Student: A loop glutamate on the DUF3221 domain-containing protein from Jeotgalibaca porci sits against a nanobody's CDR3. What surrounds it?

Target: MKKRLFILTLGVFFLTACANTTNDTSSEIAEGNILYTGTVAELNEESILMEGLEPVDADVAVIEEVVLLTAPLAELEVGDTLEVILVENAPMTRSLPPQIPGNSIVEVRIPSN

Starting nanobody: EVQLVESGGGLVQPGGSLRLSCAASGFTFSRYNMSWVRQAPGKGLEWIGRIYIGGSTNYNPSLKSLVTISRDNSKNTLYLQMNSLRAEDTATYYCARVRGLNYYDDDDGIDALSYWGQGTTVTVSS

Computed backbone of the complex, before any changes:
């Protein structure tokens, strides 16, 4: 199994057998967290405006334009594709656009080529 | 292009029932949460409720006993069932697409809605 019944990183598998199988990709996410992709629309010192977030391999709704309350990675540019890992049921503010608080953002990363 | 088209409005007697439909096109309907909103003549917008992609619902507490929202993803259609209608339920009823907030459980506001239909008018006349 490519995704192999497993299994790693920020999510904690408490299976006795889960001493880190050779997880084939560092892109696997912790159980309960949700991976999204989206395009960077704007970069600010403490936030990232995304054009939207599309779930990857998860049965959750698309997220439209949204602000991530996290400082951008130094190499990010407007127009870049970004992977965003959120906790399940991450809250958003009622602002326009909505904002996702940093403590609900597990990871922000640039997809590998 | 995103389109939402409401239908099923009309004249109904007090105490009556009515089911509204909203036909969706231009997007993958099954991937979006959806909502109903109404506006009585001369009044502000009033949120009715939301239905999630999995079919669970959340309602305005003041309307909860009068309305039921459902969806049929195979027909790209959203429904609003209304019962025991009163004169104050006279309004234009809109369906709308939700911005995909991870539901923000106190989010019963209109600010969460990105695309709106043109509305269908319900008149409850004694």
């Amino acid at each position: 199994m490519k995704k192999r019944l497993f299994i790693l990183t920020l999510g904690v598998f408490f299976l006795t057998a889960c001493a880190n199988t050779t997880n084939d990709t560092s892109s696997e996410i912790a159980e309960g967290n949700i991976l999204y992709t989206g395009t960077v629309a704007e970069l600010n010192e403490e936030s990232i405006l995304m054009e939207g977030l599309e779930p990857v391999d998860a049965d959750v709704a698309v997220i439209e334009e949204v602000v991530l309350l996290t400082a951008p990675l130094a190499e990010l540019e407007v127009g870049d594709t970004l992977e965003v890992i959120l906790v399940e049921n991450a809250p958003m503010t009622r602002s326009l656009p909505p904002q996702i608080p940093g403590n609900s953002i597990v990871e922000v990363r640039i997809p590998s080529n | 292009e995103v389109q939402l088209v409401e239908s099923g409005g009309g004249l109904v007697q007090p105490g009556g029932s009515l089911r509204l439909s909203c036909a969706a096109s231009g997007f993958t309907f099954s991937r979006y949460n959806m909502s109903w909103v109404r506006q009585a003549p001369g009044k502000g917008l009033e949120w009715i409720g939301r239905i999630y992609i999995g079919g669970s619902t959340n309602y305005n507490p003041s309307l909860k006993s009068l309305v039921t929202i459902s969806r049929d993803n195979s027909k790209n259609t959203l429904y609003l069932q209304m019962n025991s209608l009163r004169a104050e339920d006279t309004a234009t009823y809109y369906c709308a697409r939700v911005r995909g907030l991870n539901y923000y459980d106190d989010d019963d506001g209109i600010d969460a809605l990105s695309y709106w239909g043109q509305g269908t008018t319900v008149t409850v006349s004694s």

Tutor: That is Glu64, numbering each chain sequentially rather than by an antibody scheme. It meets the binder's Arg97, Arg99 and Ser114. CDR1 and CDR2 cover the target from Asp59 to Val62, while CDR3 also reaches the target loop around Met92. All structures and binding effects here are model predictions, so experiments might show something different.

Student: In the first trial, binder Leu101 rests on target Met92. What does Leu101Ile do?

Tutor: It is predicted to bind better and becomes the reference, the design that mutations are made from and compared with. Ile101 only grazes Met92, while binder Tyr103 gains target Thr93 and binder Arg99 loses target Leu96. Branching nearer the backbone may shift how CDR3 sits.

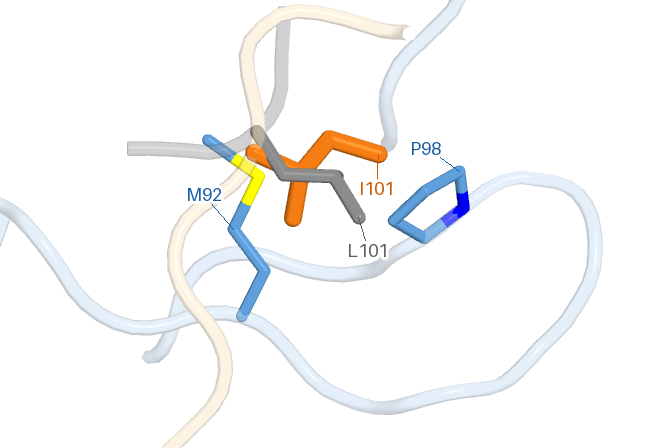
Leu101Ile, with the old side chain gray, the new one orange, and target Met92 and Pro98 blue. Here and below, any dashes link polar atoms that lie close in one sampled model; a bond that most other predictions lack is treated as absent in the text.

Student: Binder Tyr104 lies against target Pro91, Met92 and Pro101. What about Tyr104Phe?

Tutor: It ranks about the same, so the reference keeps tyrosine. Phe104 retains those contacts, adding target Thr93 and a backbone hydrogen bond with Met92, and binder Asn102 gains a hydrogen bond to the backbone of target Asn89. The hydroxyl seems dispensable.

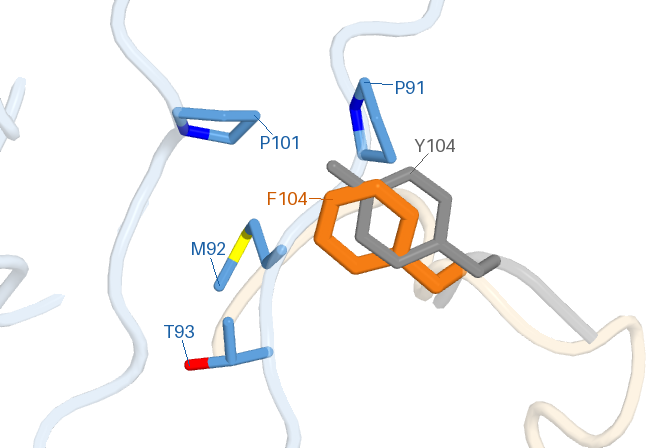
Tyr104Phe beside target Pro91, Met92, Thr93 and Pro101.

Student: Binder Asn102 shares a backbone hydrogen bond with target Met92, and binder Tyr103 touches target Met92, Thr93 and Arg94. How does Asn102Leu/Tyr103Glu fare?

Tutor: It is predicted to bind far worse, with no reliable placement on the target. Losing a small polar side chain could unsettle the loop, or trading a ring for a charge could spoil the packing. This trial cannot separate the two.

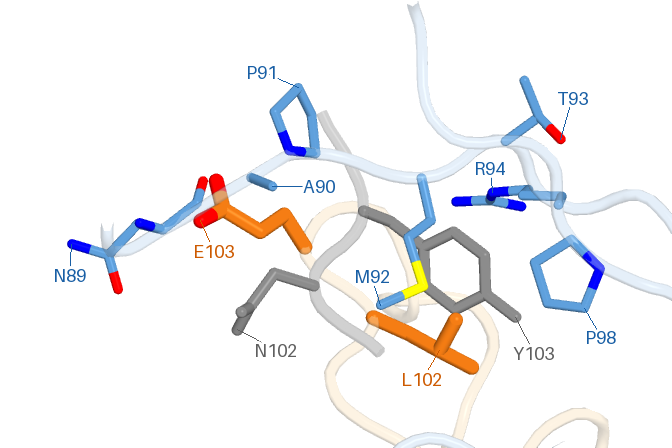
Asn102Leu/Tyr103Glu with target Asn89 through Arg94 and Pro98.

Student: Ile53Val/Tyr103Phe changes that same tyrosine, along with a CDR2 isoleucine lying over target Asp59, Val60 and Ala61. What happens?

Tutor: The predicted effect is positive, and both mutations enter the reference. Val53 keeps Val60 and Ala61 but leaves Asp59, and Phe103 keeps target Thr93 and Arg94 but leaves Met92. Binder Asn33 now touches Ala61. These contacts alone don't say which mutation helps.

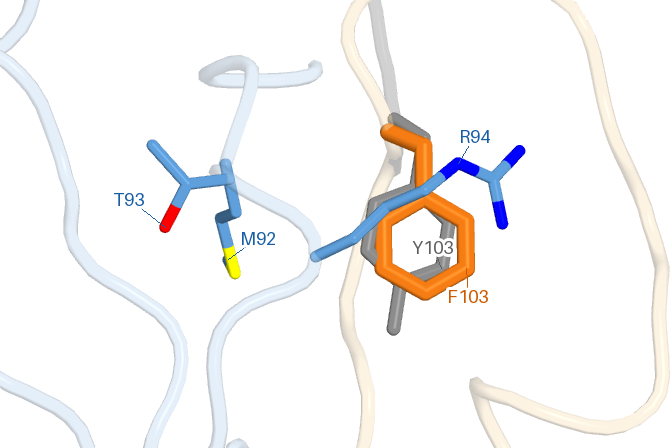
Tyr103Phe next to target Met92, Thr93 and Arg94.

Student: What if Val53Ile reverses just the mutation over target Val60 and Ala61?

Tutor: Predicted binding is essentially unchanged, and valine stays. Ile53 regains target Asp59 to no evident benefit, which points to Tyr103Phe as the source of the previous gain. Perhaps a less polar ring suits that spot.

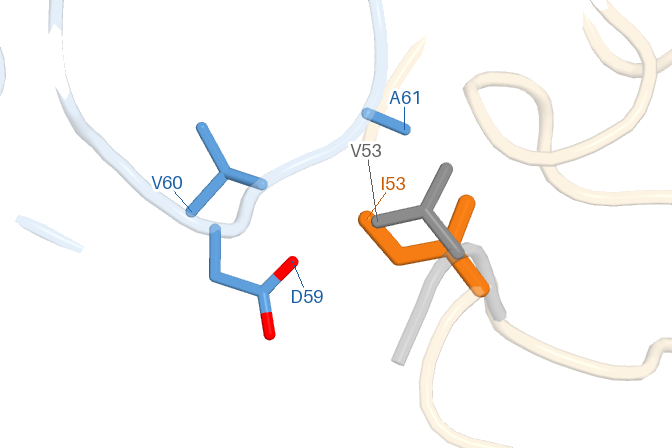
Val53Ile with target Asp59, Val60 and Ala61.

Student: In CDR1, Tyr32 leans on target Val62 and Glu64. How does Tyr32Leu compare?

Tutor: It ranks far lower, and its position on the target is uncertain. Leucine is hydrophobic but may be a poor substitute for a broad, flat ring.

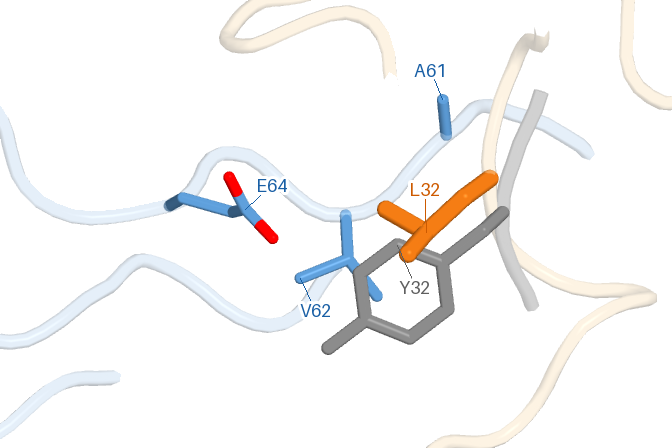
Tyr32Leu near target Ala61, Val62 and Glu64.

Student: Binder Tyr104 now touches target Pro91, Met92 and Thr93, with a backbone hydrogen bond to Met92. What follows from Tyr104Ile?

Tutor: The mutation is predicted to weaken binding. Ile104 keeps Pro91, Met92 and the hydrogen bond but loses Thr93, and binder Asn102 comes away from target Asn89. Since phenylalanine is tolerated, the ring probably matters; aromatic faces often stack well on proline.

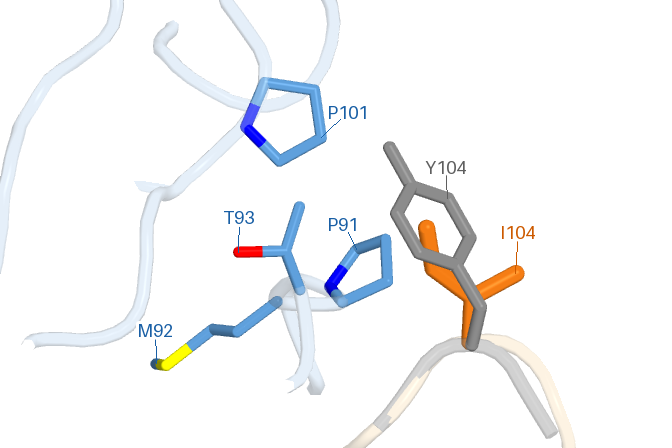
Tyr104Ile alongside target Pro91, Met92, Thr93 and Pro101.

Student: Tyr115, at the end of CDR3, only brushes target Glu64. And Tyr115His?

Tutor: That variant ranks lower. Histidine brushes Glu64 just as lightly, and binder Asn102 again loses target Asn89. The contacts at position 115 don't explain the result, though an indirect effect on loop shape is possible.

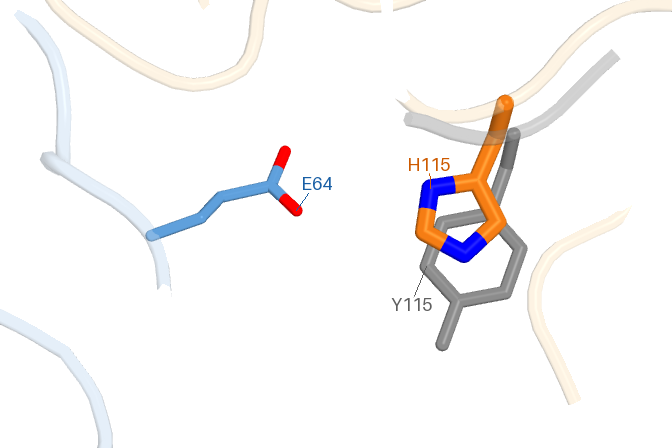
Tyr115His and target Glu64.

Student: Binder Asn33 sits against target Ala61, while binder Asp107 hardly reaches target Arg94. What does Asn33Gln/Asp107Gly give?

Tutor: It is predicted to diminish binding sharply, leaving no trustworthy complex to inspect. The longer glutamine might crowd Ala61, while glycine removes a negative charge near Arg94 and may loosen CDR3. Either or both could be responsible.

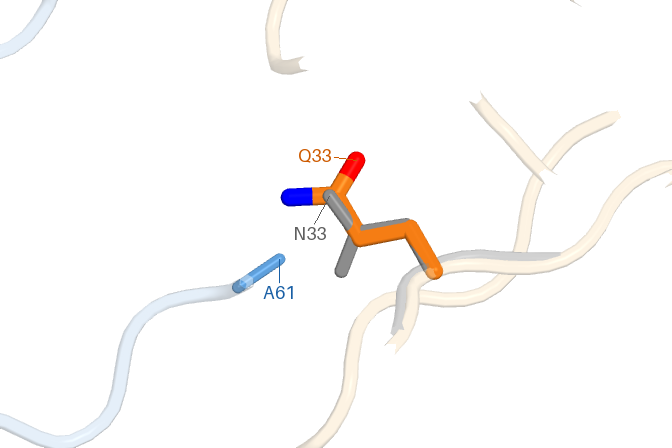
Asn33Gln by target Ala61, with the variant laid onto the earlier design's pose.

Student: Binder Arg99 lies along target Glu64, and their backbones share a hydrogen bond. What about Arg99Leu?

Tutor: The predicted effect is strongly negative, and no dependable binding mode emerges. Leucine could in principle make the same backbone bond, so the side chain likely matters, through its reach or its positive charge beside the glutamate.

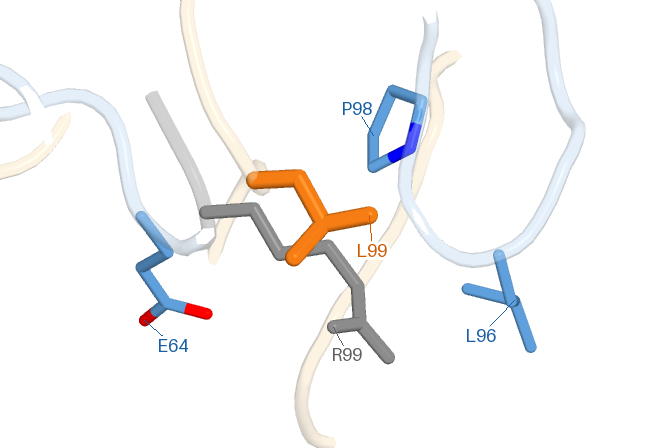
Arg99Leu with target Glu64, Leu96 and Pro98.

Student: Back in CDR2, Val53 covers target Val60 and Ala61. How does Val53Gln do?

Tutor: It is predicted to bind much worse, without a convincing fit. Valine and isoleucine both serve here, so this small nonpolar patch seems to prefer a branched hydrocarbon to a flexible amide that needs hydrogen bond partners.

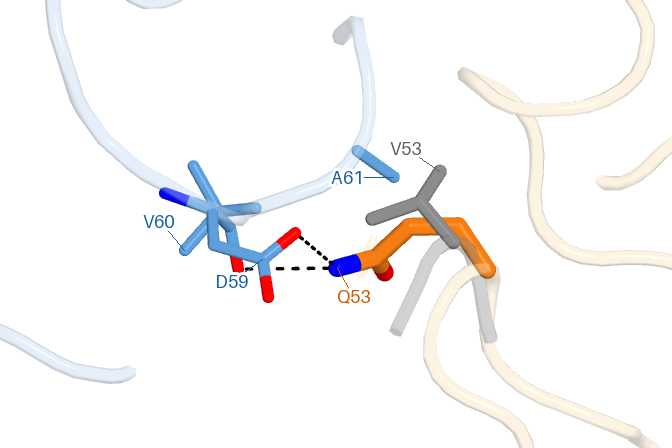
Val53Gln beside target Asp59, Val60 and Ala61.

Student: Tyr104Met puts a flexible chain where the binder's ring meets target Pro91, Met92 and Thr93. Where does it rank?

Tutor: Lower than the reference. Met104 keeps the backbone bond with Met92 but rests only on Pro91. Like isoleucine, it suggests that hydrophobicity alone cannot replace the ring's shape.

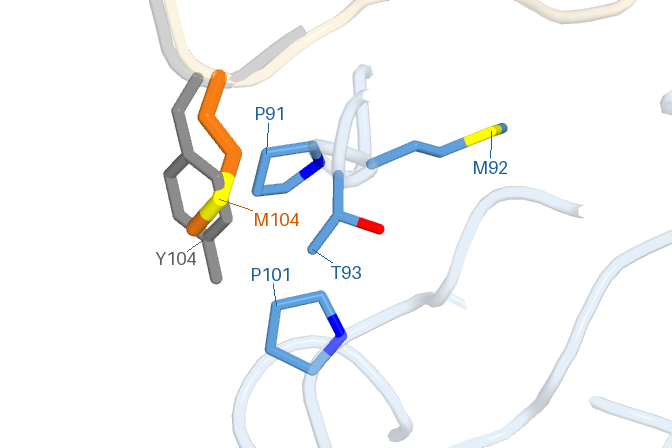
Tyr104Met near target Pro91, Met92, Thr93 and Pro101.

Student: Binder Tyr32 touches target Val62 and the acidic Glu64. What does Tyr32Arg do?

Tutor: It is predicted to weaken binding greatly. The complex is too uncertain to show whether a salt bridge forms, but a complementary charge apparently does not make up for the tyrosine's packing.

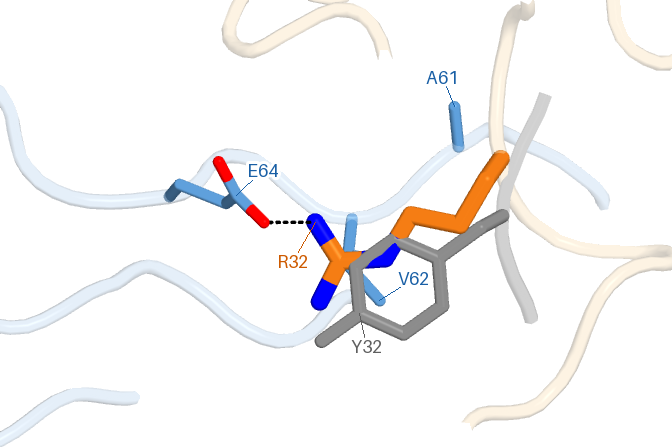
Tyr32Arg with target Ala61, Val62 and Glu64.

Student: And Tyr32Val, placing a small hydrophobic residue by target Val62 and Glu64?

Tutor: This ranks far lower too, with no clear docking arrangement. Valine is probably too short to span the surface that the ring covers.

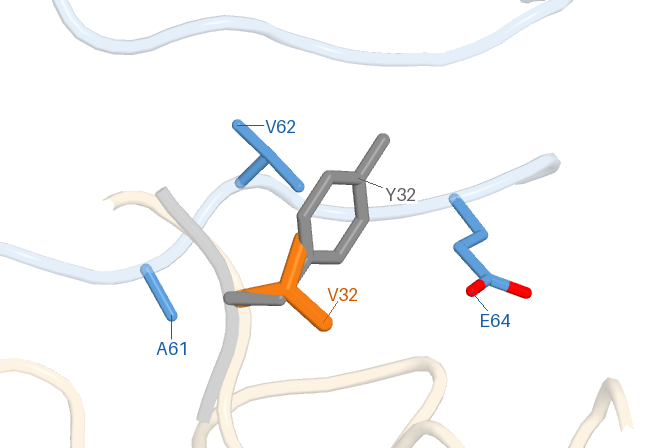
Tyr32Val next to target Ala61, Val62 and Glu64.

Student: What about Tyr32Asp, facing those same target residues?

Tutor: Predicted binding is far worse, and the new contacts cannot be read reliably. Aspartate may repel Glu64, but since hydrophobic and positive replacements also suffer, losing the tyrosine is the likelier common cause.

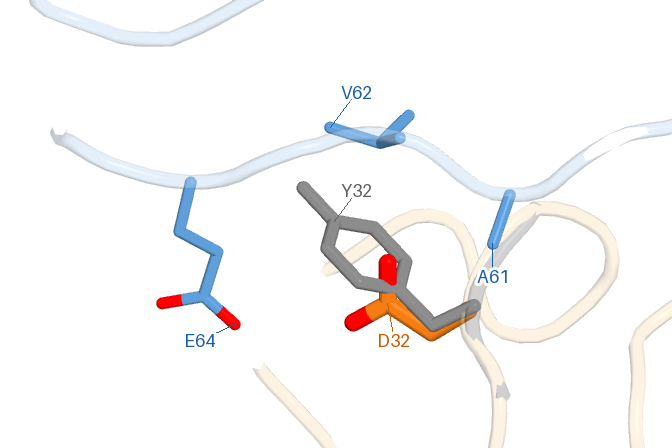
Tyr32Asp overlaid on the earlier design's pose, with target Ala61, Val62 and Glu64.

Student: Next door, binder Arg31 forms a salt bridge with target Glu54 and a backbone hydrogen bond with target Val62. What comes of Arg31Lys?

Tutor: It is predicted to strengthen binding and joins the reference. Lys31 preserves both interactions and also settles against Val62. Its slimmer tip may let the hydrocarbon chain approach the valine while the charge still reaches Glu54.

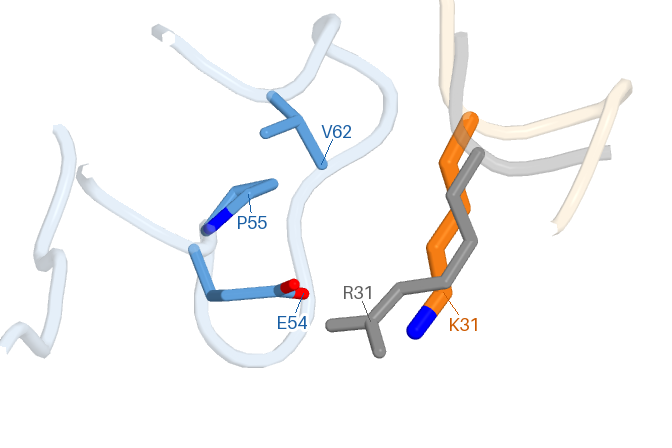
Arg31Lys with target Glu54, Pro55 and Val62.

Student: With that lysine engaging target Glu54 and Val62, how does Lys31Tyr fare?

Tutor: It ranks far lower and has no well-defined placement, so lysine stays. Tyrosine cannot form the salt bridge that arginine and lysine both make, which suggests that the positive charge is important.

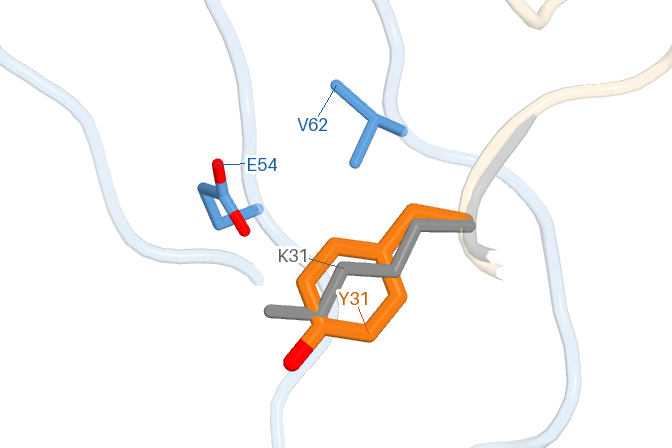
Lys31Tyr superimposed on the earlier design's pose, with target Glu54 and Val62.

Student: Which design is best overall?

Tutor: The one carrying Arg31Lys/Ile53Val/Leu101Ile/Tyr103Phe. It is predicted to bind far better than the start, and its interface is modelled with confidence.

Its sequence: EVQLVESGGGLVQPGGSLRLSCAASGFTFSKYNMSWVRQAPGKGLEWIGRIYVGGSTNYNPSLKSLVTISRDNSKNTLYLQMNSLRAEDTATYYCARVRGINFYDDDDGIDALSYWGQGTTVTVSS

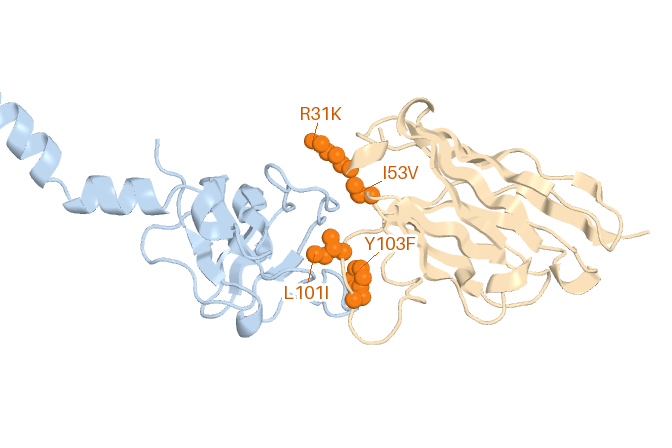
The whole final complex, with the target pale blue, the binder pale orange and the side chains that differ from the start as orange spheres.

Student: So what does this target want from a binder?

Tutor: Along the target stretch from Glu54 to Glu64, the predictions favor positive charges at the glutamates and close packing between them. Binder Lys31 pairs with Glu54, while binder Arg97, Arg99 and Ser114 gather around Glu64. On the nonpolar residues, they favor binder Tyr32 over Val62, valine or isoleucine at binder position 53 over Val60 and Ala61, and binder Ile101, which in the final complex touches Ala61 and Ile63.

On the target loop from Asn89 to Arg94, they favor aromatic rings: phenylalanine at binder position 103, and tyrosine or phenylalanine at 104. Binder Asn102 and Tyr104 make backbone hydrogen bonds with target Met92, and binder Asp108 and Asp111 form salt bridges with target Arg94. The case for those aspartates, Arg97 and Ser114 rests on modelled contacts alone, since no trial changes them.

The predictions argue against nonaromatic residues at binder positions 32 and 104, losing the charge at 31 or 99, glutamine at 53 and histidine at 115. They also disfavor Asn102Leu/Tyr103Glu and Asn33Gln/Asp107Gly, each judged only as a pair. The predicted gains come from small changes of shape that preserve a side chain's charge, ring or hydrophobic character.